Side-chain changes in a minibinder directed at a Ligilactobacillus amidase

The target was an N-acetylmuramoyl-L-alanine amidase from Ligilactobacillus, a member of an enzyme class that cleaves bacterial cell wall peptidoglycan. The sequence used may represent a single domain of the protein.

Target sequence: MLYGQQKIDGHWYYFDPVTGAMQTGFVYIADQNKTVYYGSNGQMLYGQQKIDGHWYYFDTFNGAMQTGFVYIADQDKTVYYSNNGQMLYGWQRINNHTYYFDTFNGAMTTGERYINGHWYLFDEQGIMQRGFQTVMENGKAKTVYYNQDGWMLYGWQTIDGKKYYFNTFNGALKN

The site was a surface of strands and loops on which aromatic side chains lay among acidic and basic ones. It was approached by a helical minibinder of 75 residues.

Starting binder sequence: MTISQLKAMTIEELAAFLAVTPLHTEDYRNGSRILLLKAMRGDDEDEAKRVYASLEAAGGLNPELVDMFQPGMSR

A model of the two together, with the target as the first chain:
Amino acid sequence: MLYGQQKIDGHWYYFDPVTGAMQTGFVYIADQNKTVYYGSNGQMLYGQQKIDGHWYYFDTFNGAMQTGFVYIADQDKTVYYSNNGQMLYGWQRINNHTYYFDTFNGAMTTGERYINGHWYLFDEQGIMQRGFQTVMENGKAKTVYYNQDGWMLYGWQTIDGKKYYFNTFNGALKN
Amino acid sequence: MTISQLKAMTIEELAAFLAVTPLHTEDYRNGSRILLLKAMRGDDEDEAKRVYASLEAAGGLNPELVDMFQPGMSR
């Protein structure tokens, strides 16, 4: 009778430490401080896995469920997994910063993005920007303004007691 | 194609790329969004209108592109 973690014919399995019953699904392995997933055939799963309608990521070496930011190289995207391992989408507040993950594939947004009626700007780390910003469009620098909600503003605006005019098509500051 | 590669393309290059790209692919979704973004963030509103019309004529619009164009053109 087998107990605990066992490697059989190149695949990892988990047998209940008391009963020896082969486990499937999520298992917390306390001595390695990791959560792993065993498929219906008992074999440990690795990489990107869709489980009950949710995406997870298991380390490709040791099967450990990942949380936080993960770069998925074969898809050239950064995604975020919650503390329960599920990929997050849409607007997220993480460590006092605001991010937007694509609602289709979870990809972290960088650069300019139109979201739900407004233009936003995200830096190279995915952090939503506010205030006056310089953006490059077709080799030309433009100054634009994002309010506290991250919205690009247009037309006449009063900012810190001063009046500015932003182009009503692209938001570019005019003198 | 990667997002970085698509972002490096001109409007003309993106239009040519999309002409040979199947409509229901991730490449088309990303390429059409970046094409319209470049046109909408540029200095030529008439170019943005032409880009949108070209996407519409090709059957390449999706809800995100429709949303991006309508609010931006009414300001």

All structures and changes in binding described here were computed, not measured in the laboratory. In the starting complex, helix 3 of the binder ran past target residues Asp102, Phe104, Glu112, Arg113 and Trp119. The following loop met the target's Lys140, Lys142 and Asn170, helix 4 lay against its Phe169, and helix 5 reached its Tyr114. Each mutant was made from, and compared with, the best design available at that point, termed the parent sequence.

1. Following E45P, the binder–target complex showed severely impaired predicted binding. Glu45, in binder helix 4, had packed against target Phe169, whereas the mutant could not be placed on the target with confidence. The glutamate may have been needed for this contact or for the local structure of the helix, which proline, lacking a backbone amide hydrogen, could also have disturbed. The change was discarded.

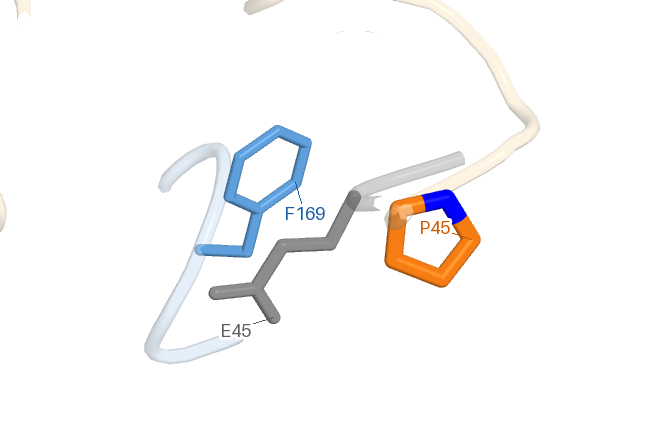
The E45P mutant laid onto the parent's pose near target Phe169, with the old side chain in gray, the new one in orange and the target residue in blue. Here and below, any dashes link polar atoms that lie close in one sampled model; the text goes by what most predictions agree on, which may be fewer bonds.

2. The P71K form of the binder was predicted to grip the target far less tightly. Pro71, in helix 5, had rested against target Tyr114, and no reliable arrangement of the complex emerged with lysine in its place. The starting sequence, which remained the parent, may have depended on that packing to hold helix 5 against the tyrosine.

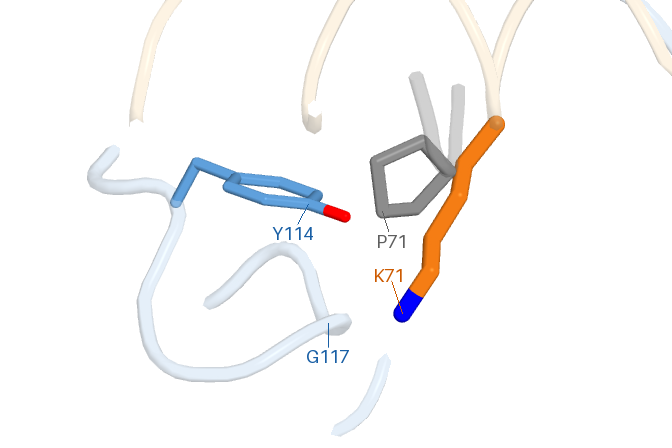
The P71K change, shown with target Tyr114 and Gly117.

3. Introducing A48V into the binder sharply lowered its computed affinity for the target. Ala48, in helix 4, had packed against target Phe169, but the position of the valine mutant on the target was uncertain. A plausible reading is that the space beside the aromatic ring admitted a methyl group and little more. Alanine was retained.

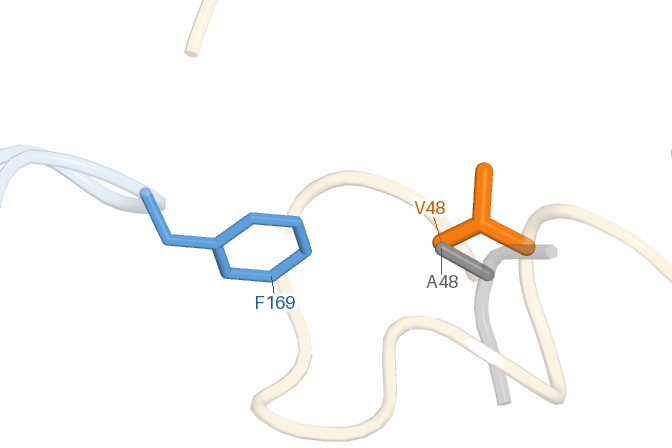
The A48V change beside target Phe169.

4. Carrying R33N, the binder was predicted to bind much worse than the parent sequence. Arg33, in helix 3, had lain close to the like charge of target Arg113, yet removing this apparent repulsion left no well-defined complex. The original contact did not explain the loss, although asparagine's low helix propensity may have contributed. The change was not kept.

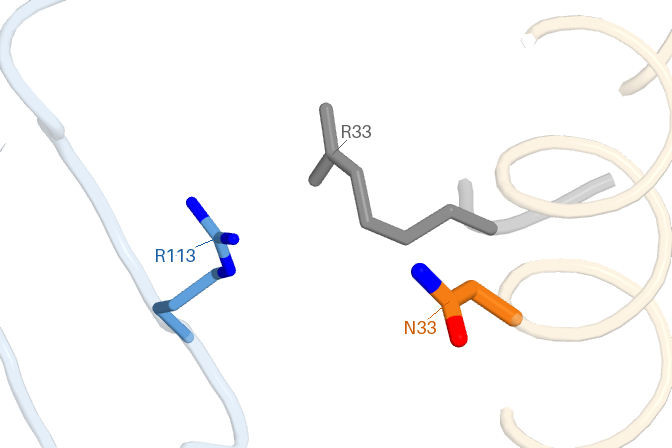
The R33N change, with target Arg113 drawn.

5. The calculations suggested that A48R left affinity for the target far lower than before. The packing of binder Ala48 against target Phe169 gave way to a complex with no dependable geometry, and the mutant was set aside. Valine and arginine differ greatly in chemistry but are both larger than alanine, so their shared outcome pointed to a limit on size.

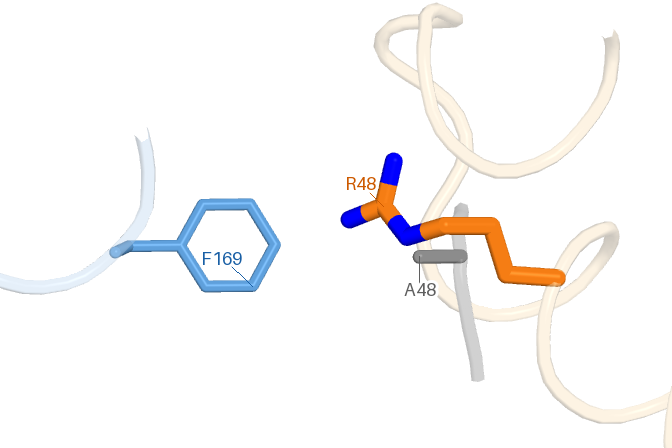
The A48R change next to target Phe169.

6. In comparison to the parent sequence, the binder carrying L6F showed a gain in predicted affinity for the target. Neither leucine nor phenylalanine at this helix 1 position made a persistent target contact. Elsewhere, binder Arg33 began to pack against target Arg113, while binder Pro71 lost its packing with target Tyr114. The larger ring may have acted indirectly, by adjusting how the binder's helices sat together. L6F was carried forward.

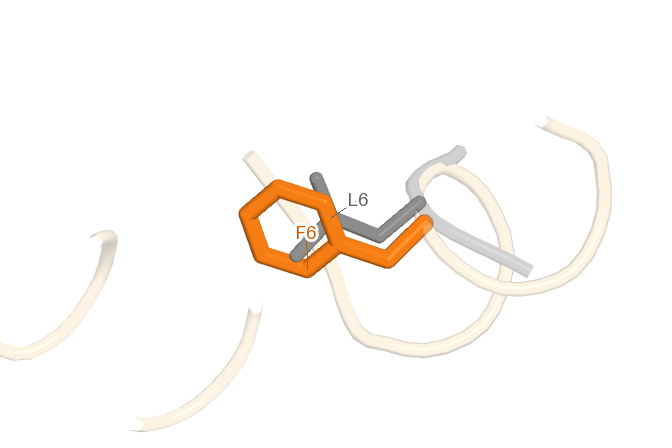
The L6F change, with no target residue close enough to be drawn.

7. Following R29E, modelled binding was greatly impaired. Arg29, in binder helix 3, had formed a salt bridge with target Asp102 and packed against target Phe104, despite lying near the positive charge of target Arg113. The mutant had no reliable placement. Charge reversal probably turned attraction to Asp102 into repulsion, outweighing any benefit near Arg113, and arginine was retained.

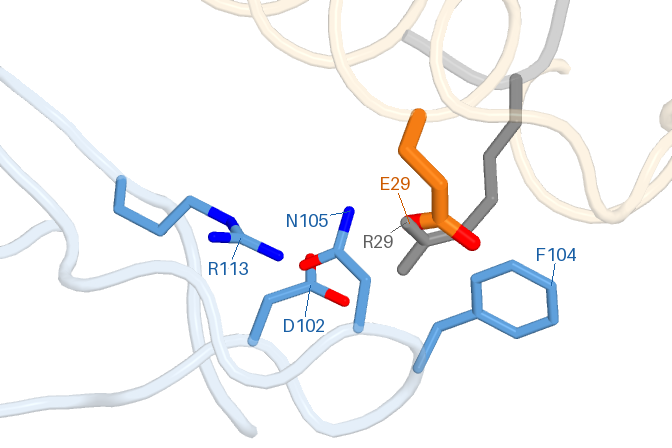
The R29E mutant laid onto the parent's pose, with target Asp102, Phe104, Asn105 and Arg113.

8. The R41E form of the binder was predicted to hold the target much less tightly. Arg41, in helix 3, had packed against target Glu112, Trp119, Glu137 and Met152 and formed a salt bridge with Glu112. It had also hydrogen bonded to the backbone of target Asn170 and, through its own backbone, to target Lys142. The mutant could not be positioned with confidence, plausibly because a shorter, negative side chain was ill suited to a site flanked by glutamates. It was discarded.

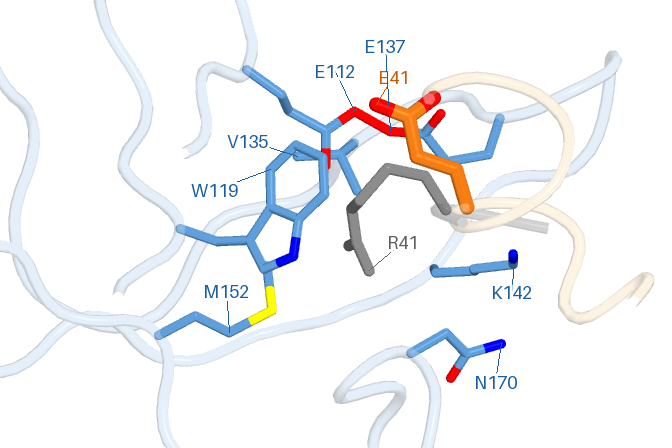
The R41E mutant laid onto the parent's pose, among target residues including Glu112, Trp119, Glu137, Lys142, Met152 and Asn170.

9. Introducing E64D into the binder greatly lowered its expected affinity. Glu64, in helix 5, had formed a salt bridge with target Arg113 while lying near the like charge of target Asp102. Aspartate made no lasting target contact. Since the charge was conserved, the loss of one methylene group probably left the carboxylate short of its partner. The parent sequence was kept.

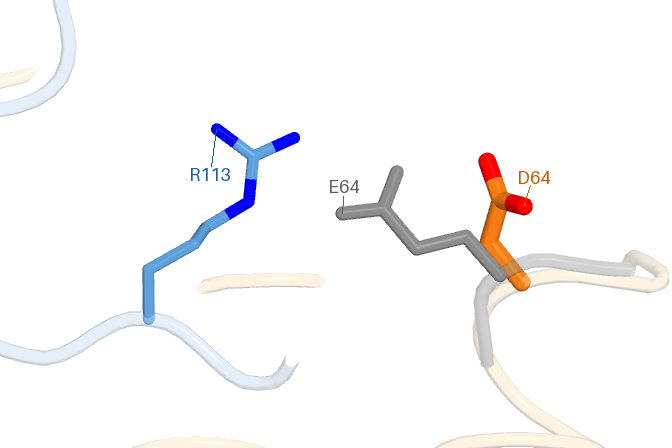
The E64D change, shown with target Arg113.

10. Carrying E45L, the binder was computed to bind far worse than the parent sequence. Leucine might seem a natural partner for target Phe169, against which binder Glu45 had packed, but it yielded no trustworthy complex and was not adopted. Because leucine favors helices, backbone disruption alone could not readily account for both this result and that of E45P. The glutamate's charge or polarity therefore seemed to matter.

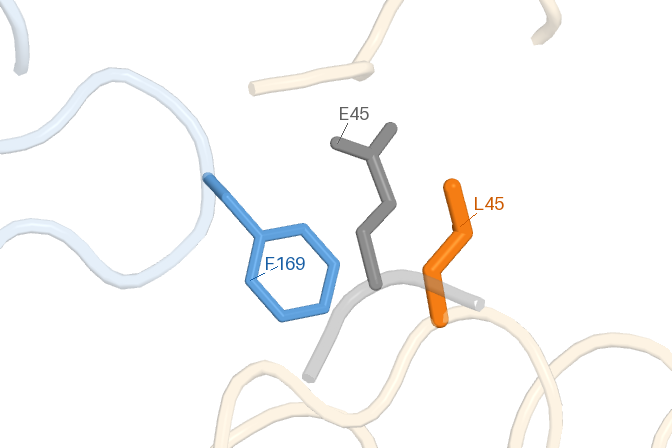
The E45L mutant laid onto the parent's pose beside target Phe169.

11. The calculations suggested that R75K left affinity much lower than before. In the parent sequence, the binder's C-terminal Arg75 had only grazed target Tyr114, Gly117 and His118, and the lysine made similarly marginal contact with target Tyr154. Such slight contacts did not explain so large a loss from a change that preserved charge. Arginine was retained.

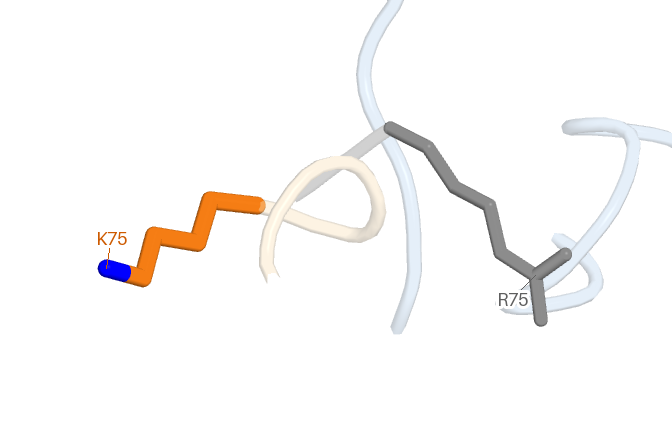
The R75K change, with the parent laid onto the mutant's pose and no target residue near enough to be drawn.

12. Relative to the parent sequence, the binder carrying R41A showed a large loss of predicted affinity. Truncation removed the side chain that had paired with target Glu112 and packed against target Trp119, Glu137 and Met152, and the binding mode became uncertain. Together with R41E, this implied that avoiding a negative charge was insufficient, and that the arginine's reach and positive charge contributed directly. The change was rejected.

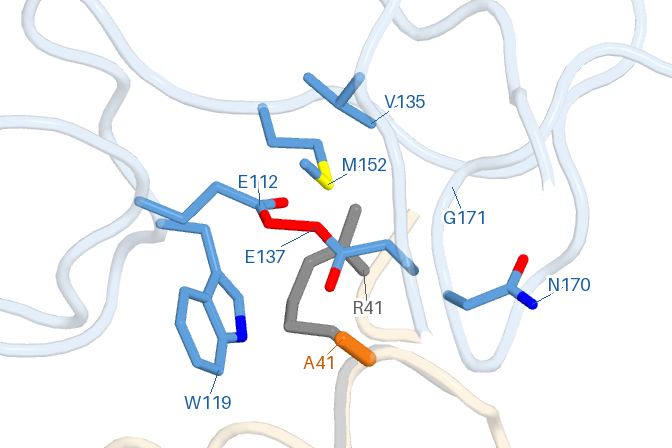
The R41A mutant laid onto the parent's pose, with target residues including Glu112, Trp119, Glu137, Met152 and Asn170.

13. Following L37E, the complex showed improved predicted binding. Leu37, in binder helix 3, had packed against target Trp119, and glutamate preserved that contact. Binder Asp67 gained a backbone hydrogen bond to target Tyr114, while binder Met40 ceased to pack against Trp119. The glutamate's methylene groups presumably sufficed to cover the indole ring, while its carboxylate may have suited the polar groups nearby. L37E joined L6F in the parent sequence.

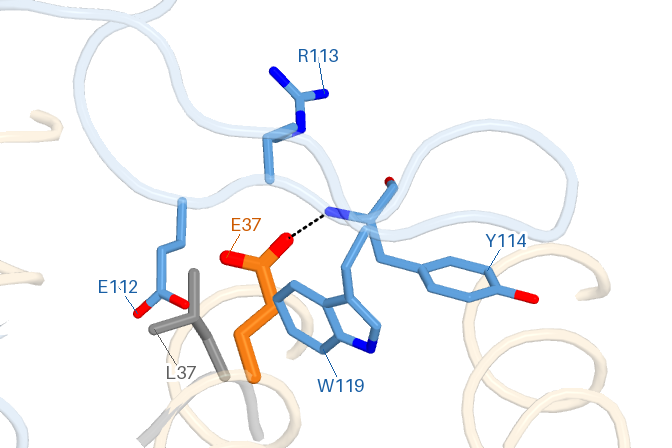
The L37E change, with target Glu112, Arg113, Tyr114 and Trp119.

14. The V20T form of the binder was predicted to grip the target about as tightly as the parent sequence. Position 20, in helix 2, had no consistent target contact with either side chain. Threonine resembles valine in size and branching, which may explain why the added hydroxyl was tolerated. The change was not carried forward.

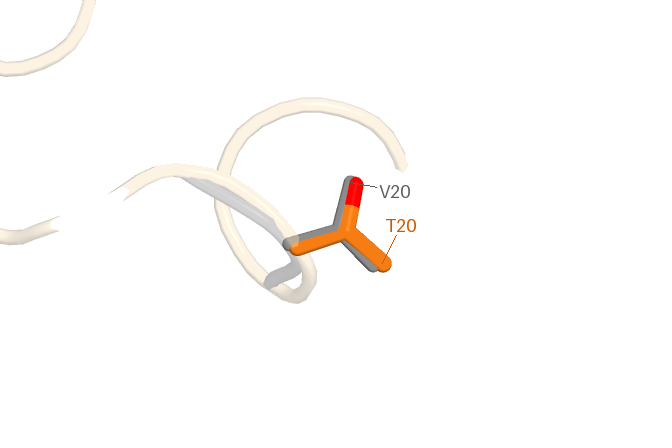
The V20T change, with no target residue lying close enough to be shown.

15. Introducing Q70L into the binder lowered its modelled affinity for the target. Neither residue at this helix 5 position engaged the target steadily. However, binder Leu65 came to pack against target Tyr114, and the backbone hydrogen bond from binder Asp67 to that tyrosine was lost. The hydrophobic replacement may have shifted the helix into a less favorable arrangement, and glutamine was retained.

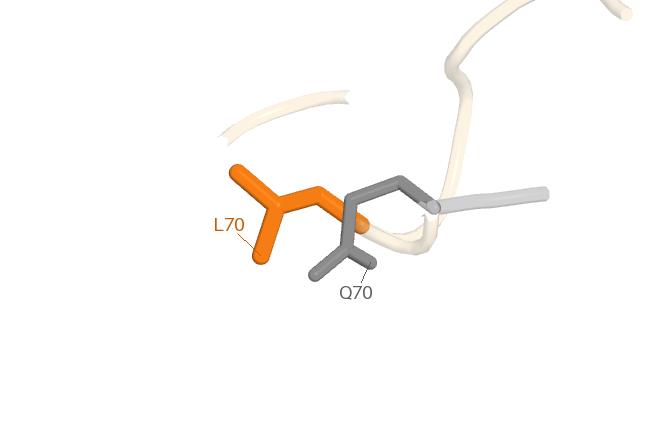
The Q70L change, with no target residue near enough to be drawn.

16. Carrying E45P, now alongside L6F and L37E, the binder was predicted to bind far worse than the parent sequence. Binder Glu45 had still packed against target Phe169, and its replacement again left the complex poorly defined. The apparent need for glutamate had thus persisted through the accepted changes, and the mutant was discarded.

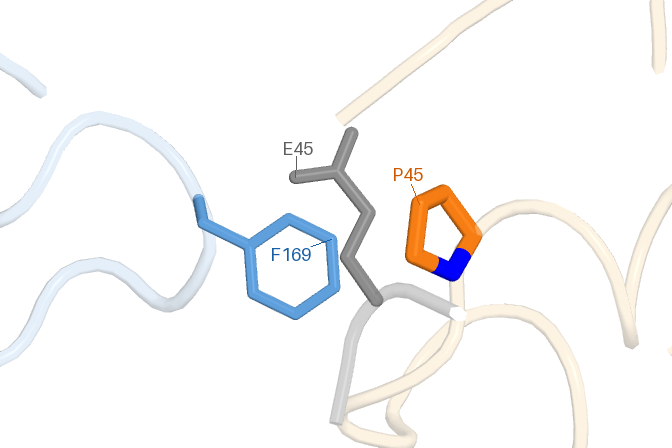
The E45P change, shown with target Phe169.

17. The calculations suggested that P71K, now added to L6F+L37E, left affinity for the target higher than before. Binder Pro71 had no stable target contact in this parent, whereas lysine packed against target Gly117. Binder Met73 also regained packing with target Phe169, and binder Arg75 its hydrogen bond to target Tyr154. The contrast with mutant 2 may have arisen because the proline no longer rested on Tyr114, which binder Asp67 now engaged, so that it could be replaced at little cost. The change was kept.

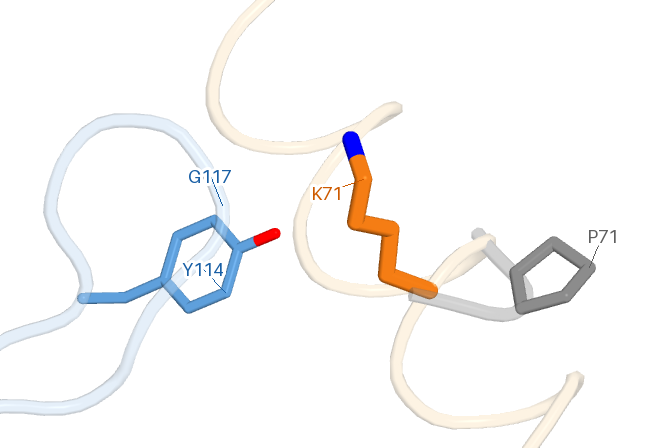
The P71K change, with target Tyr114 and Gly117 drawn.

The best design overall was L6F+L37E+P71K. Its predicted binding was far better than that of the starting sequence, and its interface was modelled with confidence.

Final binder sequence: MTISQFKAMTIEELAAFLAVTPLHTEDYRNGSRILLEKAMRGDDEDEAKRVYASLEAAGGLNPELVDMFQKGMSR

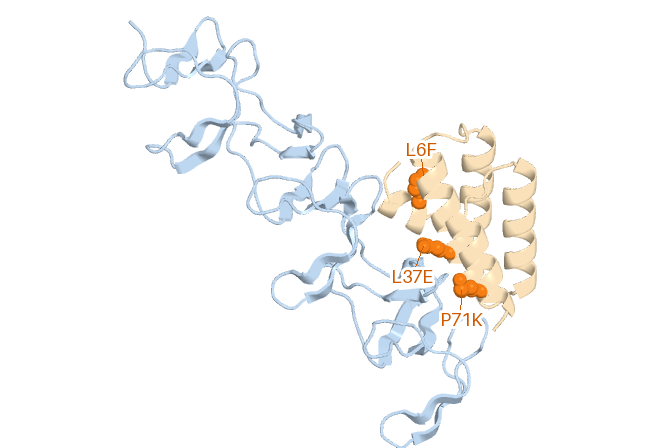
The whole final complex, with the target in pale blue, the binder in pale orange and the side chains that differ from the start as orange spheres.

Taken together, the predictions favored a binder that met this target's charged and aromatic residues with long, charged side chains. On helix 3, they favored arginine at position 41, paired with target Glu112 and packed against Trp119 and Met152, and arginine at position 29, facing target Asp102 and Phe104. Glutamate was preferred to leucine at position 37, where in the final design it both packed against target Trp119 and hydrogen bonded to the backbone of target Tyr114. Binder Arg33 was preferred to asparagine despite the neighboring positive charge. Around target Phe169, the preferred binder residues were glutamate at position 45 and the small alanine at position 48. Binder Asp43 formed salt bridges with target Lys140 and Lys142, although its importance was not tested.

The predictions also favored phenylalanine at binder position 6, which made no steady target contact, and a helix 5 that engaged target Tyr114 through Asp67 and Met68. Lysine at position 71 was disfavored in the starting sequence but favored once L6F+L37E was present, so a change rejected in one background could merit another test in the next. The changes to avoid, by the same predictions, were charge reversal at binder positions 29 and 41, truncation of Arg41, added bulk at position 48, proline or leucine at position 45, and leucine at position 70. Even the conservative E64D and R75K were strongly disfavored where tested, suggesting that side-chain length and shape had to be preserved along with charge.